The starting design is an 83-residue minibinder that rests its third and fourth helices against a Cro/CI family transcriptional regulator from an unclassified Methylobacterium.

Target: MYAHQTKLVTEDVLELRREGGRYVRELREAAGLTQRQLAALIKVEFYTFVSQIETGRGRIPPHSYQLWADALGVDVKDFVLDLMQFYDPVTYNILNTDVIARRCLGEAVRTGL

Starting binder: HEKLYSKEELIEMLLEEEEIRKYITRKQLRRYFAALPYNNGLPPDYLFTEEEARNIFEDMKDQAEHFKELREAAGLGPIEDDQ

The two are predicted to dock like this:
């Protein structure tokens, strides 16, 4: 058995970061903000941190979630839940399996995949 | 076996670039790298690959241009003009 799983997990993490970055970029563009304007609202000295996050080279730190959500004009709980699918998919899947099963009582078998 | 870079090595390499050191101080670069573990999820003693170093150089060149624009709007030249 070869250790190909290590490479795939690493590449999966990178792709999830890129997807999360695109999600953040779309929110910023919908809010009508440049990266420099967003950086000012979230109070970072280096606006390239926004670019890093949007291209998947970084993640939004948890202590900043509220400030980012406010700047982007979105609900912080929805924002954090959406980000979790990119930053912590294991936790996201555990939490959302329970929510999906509760919502779809007659469809619990479908969500158990 | 890829060459790996410490943040201290990258800071000194960045400051060798004229376009960067004109508009970004060593203290600012130290703050940039100190923030990386919390903003990007990297450990404090993370070693950077060559590709990551190149990305940081591109980012710092873009950042230096932004600081240049801010300084010019305030009527200021490069850092060190007060020599």
């Amino acid at each position: 058995m070869y250790a190909h799983q290590t490479k795939l997990v690493t590449e999966d993490v990178l792709e999830l970061r890129r997807e999360g970055g695109r999600y953040v970029r779309e929110l910023r563009e919908a809010a009508g903000l440049t990266q420099r304007q967003l950086a000012a609202l979230i109070k970072v000295e280096f606006y390239t941190f926004v670019s890093q996050i949007e291209t998947g080279r970084g993640r939004i730190p948890p202590h900043s979630y509220q400030l980012w959500a406010d700047a982007l004009g979105v609900d912080v709980k929805d924002f954090v839940l959406d980000l979790m699918q990119f930053y912590d998919p294991v936790t996201y899947n555990i939490l959302n399996t329970d929510v999906i099963a509760r919502r779809c009582l007659g469809e619990a078998v479908r969500t158990g995949l | 076996h890829e060459k790996l870079y410490s943040k201290e090595e990258l800071i000194e390499m960045l400051l060798e670039e004229e376009e960067i050191r004109k508009y970004i101080t060593r203290k600012q670069l130290r703050r940039y790298f100190a923030a990386l573990p919390y903003n990007n999820g990297l450990p404090p003693d993370y070693l950077f690959t060559e590709e990551e170093a190149r990305n940081i150089f591109e980012d710092m060149k873009d950042q230096a241009e932004h600081f240049k624009e801010l300084r010019e709007a305030a009527g200021l030249g490069p850092i060190e003009d007060d020599q």

The two helices gather around the target's aromatic F46, Y47 and F49, with salt bridges to target R36, E45 and R57 nearby. Nothing here is measured in a lab: every structure and every outcome is a computed prediction.

Binder Y32, in helix 3, lies against target F46 and F49 and hydrogen-bonds to Q52. What does Y32M do?

Prediction: The mutant scores far below the starting design, our first baseline, and cannot be placed reliably on the target. Methionine is hydrophobic, but probably cannot stand in for both a flat ring and a hydroxyl.

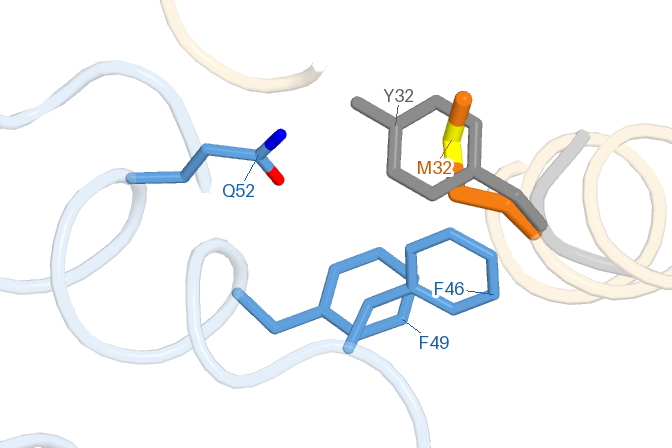
Y32M overlaid on the baseline pose, with the old side chain gray, the new one orange and target F46, F49 and Q52 blue. Only one of the repeated predictions is pictured each time, with dashes for its possible hydrogen bonds; the text follows the consensus of the predictions, so the two can differ.

What about a polar replacement for the same tyrosine, Y32Q?

Prediction: This too scores far below the baseline, with no dependable pose. Glutamine can hydrogen-bond, so the missing ring is the likely common cause.

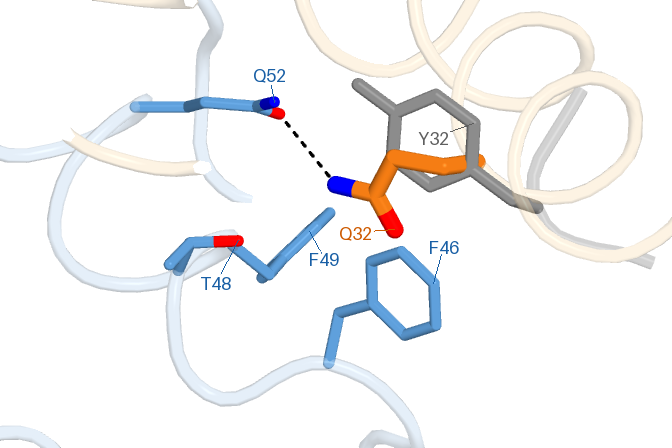
Y32Q beside target F46, T48, F49 and Q52.

Binder Y38 grazes target P61, while binder A53 has no lasting contact. How do Y38E and A53M fare together?

Prediction: The pair scores above the baseline and is carried forward. E38 leans on target H63 and hydrogen-bonds to it, while M53 stays off the target. The new bond plausibly explains the gain, though neither replacement is tested alone.

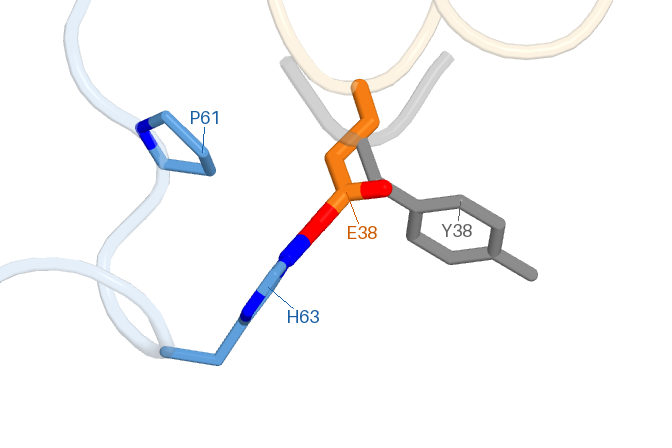
Y38E beside target P61 and H63.

In helix 4, binder D59 touches target T48, hydrogen-bonds to Q52 and forms a salt bridge with R57. What follows from D59R?

Prediction: The pose becomes uncertain, and the mutant scores far below the baseline. A long, positive side chain may crowd this site and repel target R57.

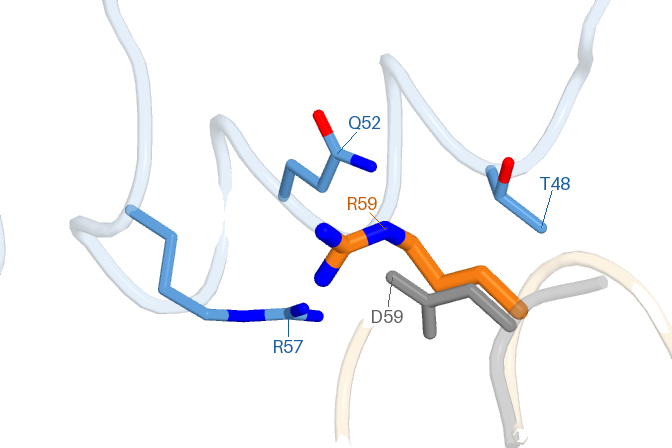
D59R overlaid on the baseline pose, near target T48, Q52 and R57.

Binder N40 now only brushes target Q52, R57 and G58. What if N40T accompanies Y32M, which removes the ring beside target F46 and F49?

Prediction: It scores far below the baseline, without a trustworthy pose. Y32M did that alone, so we learn little about threonine.

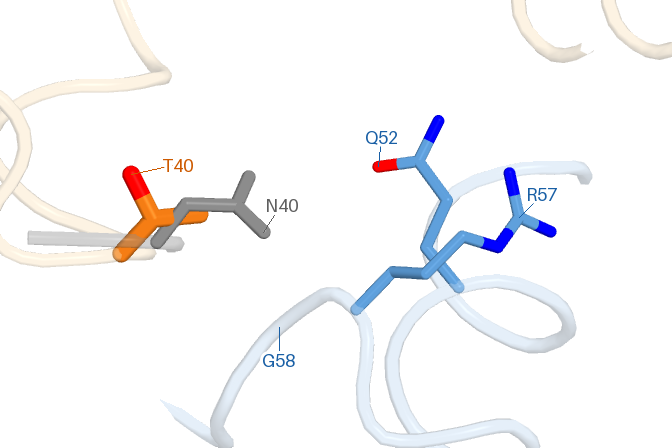
N40T overlaid on the baseline pose, near target Q52, R57 and G58.

Binder Q28 hydrogen-bonds to target E45, and binder D59 engages target T48, Q52 and R57. Where do Q28I and D59W take us?

Prediction: The mutant scores far below the baseline, and its placement is unresolved. Both replacements give up polar contacts, and tryptophan may be too bulky here.

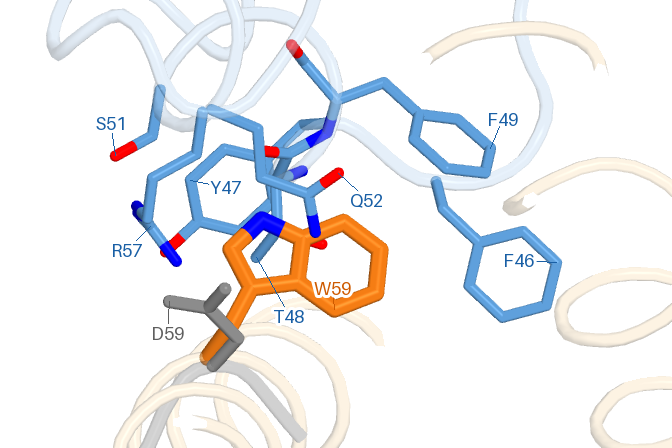
D59W overlaid on the baseline pose, among target residues including T48, Q52 and R57.

Binder L36 skims target F49 and Q52, binder N39 shares a backbone hydrogen bond with target R59, and binder D59 pairs with target R57. What of L36A, N39S and D59N?

Prediction: Together they score far below the baseline. No reliable structure emerges to tell us which replacement matters most.

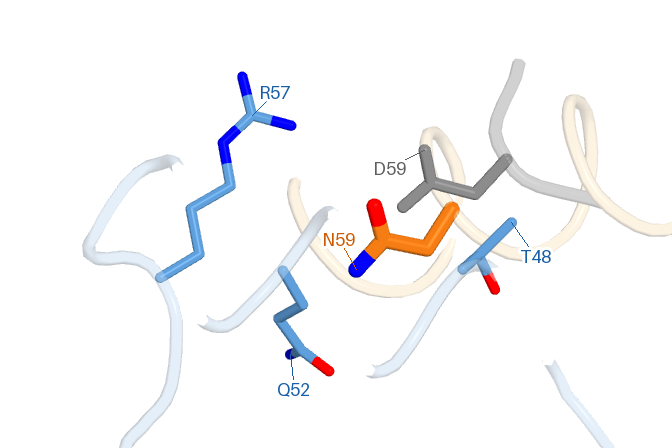
D59N beside target T48, Q52 and R57.

Binder R31 and E69 form salt bridges with target E45 and R36, respectively, and Y46, in a binder loop, grazes target H4. How about R31L, Y46K and E69M?

Prediction: This combination scores far below the baseline and finds no convincing pose. Trading both salt bridges for hydrophobic side chains is a plausible cause, although the lysine may contribute.

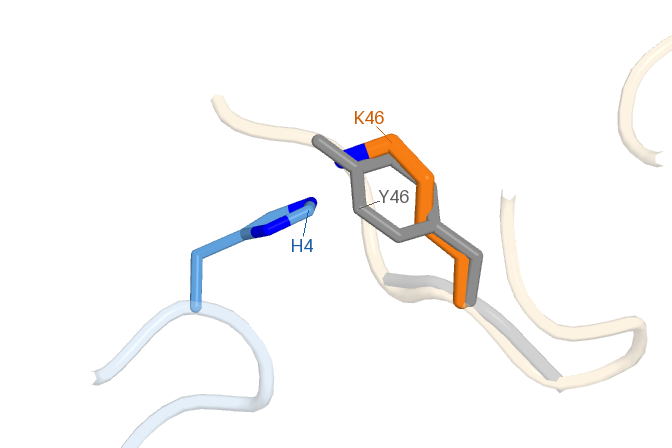
Y46K overlaid on the baseline pose, near target H4.

Take binder R31 and Y46 again, along with E38, the partner of target H63. What happens with R31Y, E38Y and Y46T?

Prediction: The result scores far below the baseline. Y31 rests on target F46, Y38 on target H63, and T46 still grazes target H4. Binder N39 and N55 also gain contact with target P61 and R57, respectively. The extra packing apparently cannot repay the lost salt bridge and hydrogen bond.

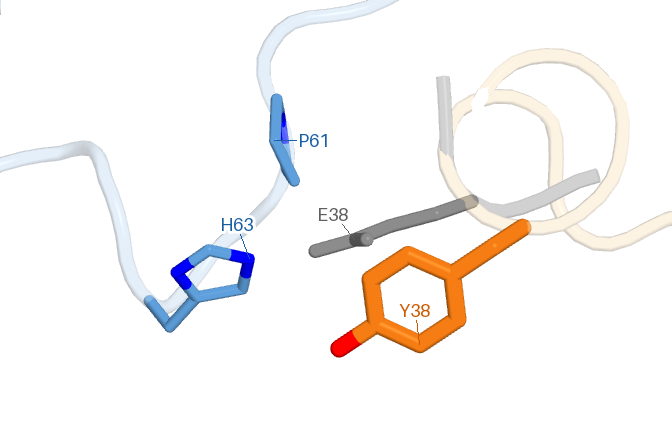
E38Y beside target P61 and H63.

Binder Q63, in helix 4, lies against target F46 and Y47 and hydrogen-bonds to the backbone of Y47 and T48. What would you expect from Q63D?

Prediction: It scores far above the baseline and takes its place. D63 keeps those backbone bonds, adds one to the side chain of target T48, and nestles against target F46 and T48. Binder I24, D62 and F67 gain contacts with target F46, Y47 and E45, respectively. Target Y47 and T48 begin a helix, where exposed backbone NH groups welcome a negative charge, so the short aspartate probably caps that helix.

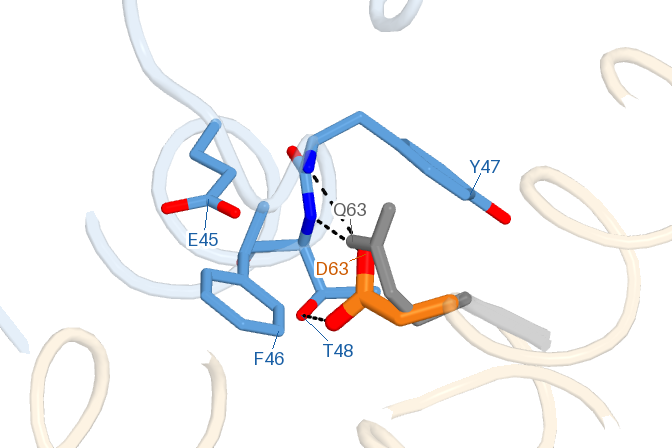
Q63D beside target E45, F46, Y47 and T48.

Binder R31 still pairs with target E45, and L42, in a binder loop, touches target Y2. What do R31E and L42M do?

Prediction: They score below the baseline. M42 keeps the loop contact, but E31 puts a negative charge near target E45. Binder Q28 picks up target F46, while binder A35 loses target F49. Repulsion in place of a salt bridge is the likelier cause.

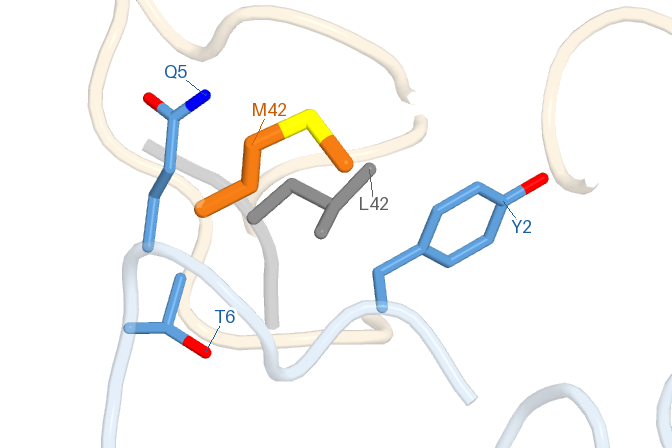
L42M beside target Y2, Q5 and T6.

Binder Q28 also reaches target E45, through a hydrogen bond. How does Q28M compare?

Prediction: It scores about level with the baseline, so glutamine stays. M28 only brushes target E45 and F46, suggesting that this hydrogen bond is dispensable.

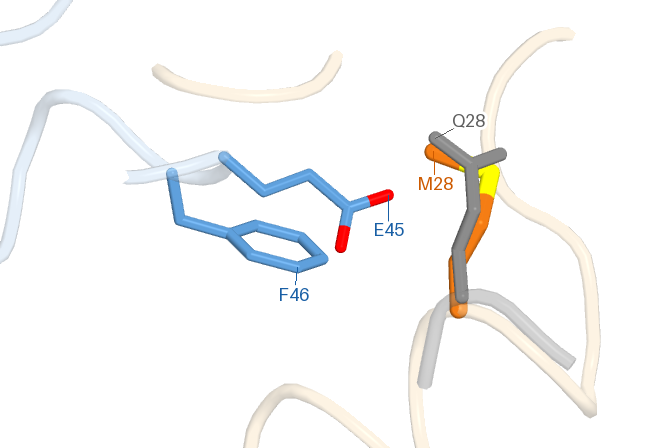
Q28M beside target E45 and F46.

Binder I24 touches target F46, binder D62 touches target Y47, and binder H66 lies against target R36 and Y47. What comes of I24E, D62H and H66Y?

Prediction: The mutant scores far below the baseline, with no credible placement. A charge beside target F46 or crowding around Y47 could be responsible, but we cannot separate them.

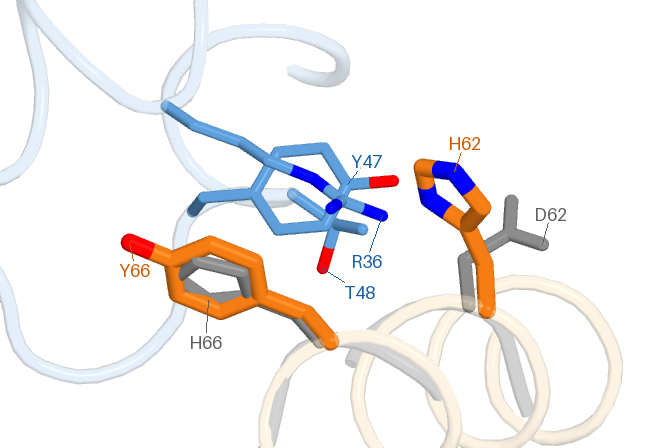
D62H and H66Y overlaid on the baseline pose, near target R36, Y47 and T48.

Binder A35 meets target F49, binder M60 meets target F46, and binder P37 has no regular partner. What about A35Q, P37R and M60L?

Prediction: This set scores above the baseline, and all three are kept. Q35 and L60 retain their predecessors' partners, R37 stays off the target, and binder E38 gains contact with target P61. A snugger fit around the phenylalanines is possible, but the contacts do not single out a cause.

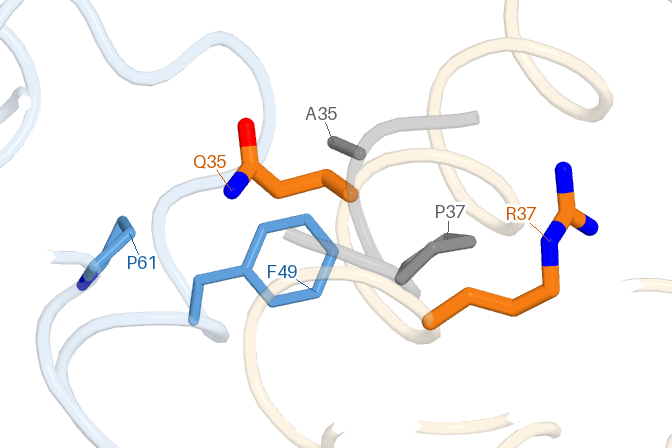
A35Q and P37R with target F49 and P61.

Binder E52, in helix 4, makes no persistent contact with the target. What does shortening it, with E52D, do?

Prediction: The mutant scores roughly even with the baseline and is not adopted. D52 touches target Y2, apparently to little effect.

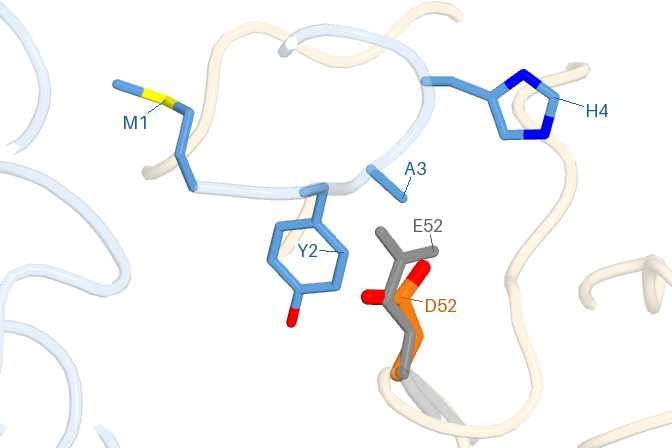
E52D beside target M1, Y2, A3 and H4.

Binder D59 and E69 hold salt bridges to target R57 and R36, while binder I56 has no stable target contact. How do I56V, D59S and E69Q fare?

Prediction: They score on a par with the baseline, which is retained. S59 still hydrogen-bonds to target Q52, and Q69 hydrogen-bonds to target R36. In this setting, both salt bridges seem expendable when polar contacts remain.

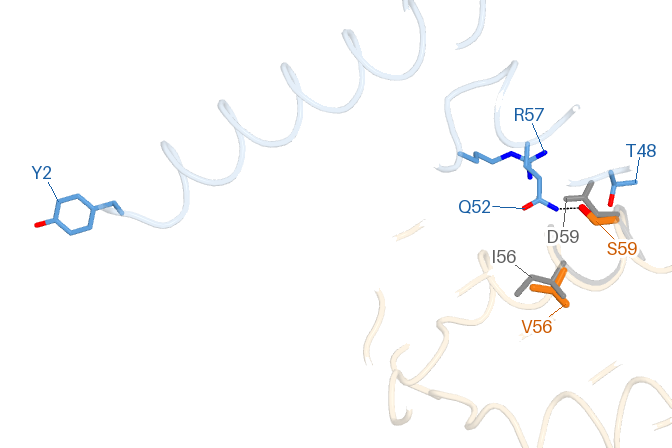
D59S and I56V with target Y2, T48, Q52 and R57.

Binder Y32 sits against target F46, F49 and Q52, binder N39 bonds to the backbone of target R59, and binder L47, in a loop, has no settled contact. What do Y32I, N39V and L47T give?

Prediction: They score far below the baseline, leaving the pose in doubt. This fits the other losses of the tyrosine ring, though a branched valine might also disturb the backbone bond.

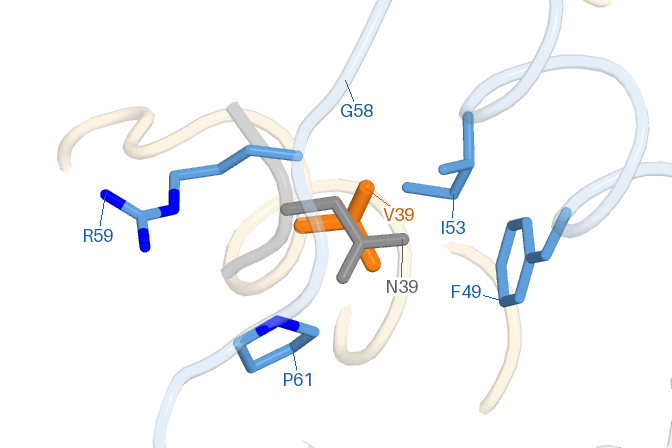
N39V beside target F49, I53, G58, R59 and P61.

The best design therefore carries A35Q, P37R, Y38E, A53M, M60L and Q63D. It scores far above the start, and its interface is predicted with confidence.

Final binder: HEKLYSKEELIEMLLEEEEIRKYITRKQLRRYFAQLRENNGLPPDYLFTEEEMRNIFEDLKDDAEHFKELREAAGLGPIEDDQ

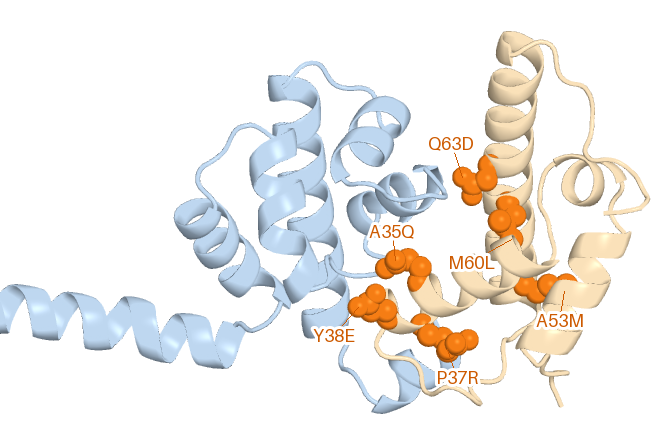
The final complex, with the target pale blue, the binder pale orange and side chains that differ from the start as orange spheres.

So what does this target want? The predictions most clearly favor aspartate at binder position 63, facing the start of the helix at target Y47 and T48, and tyrosine at binder position 32, against target F46, F49 and Q52. Single replacements support both. Around them, binder I24, L60 and F67 cover target F46, binder Q35 and L36 cover target F49, binder H66 meets target R36 and Y47, and binder N39 holds the backbone of target R59.

With less certainty, because the replacements come in groups, the predictions favor arginine at binder position 31 for target E45, glutamate at 38 for target H63, and a hydrogen-bonding side chain at 69 for target R36. Binder position 59 appears to suit a small polar residue, aspartate or serine, that reaches target Q52. For predicted binding, avoid removing the ring at binder position 32, putting a bulky or positive side chain at 59, or facing target E45 with another acid.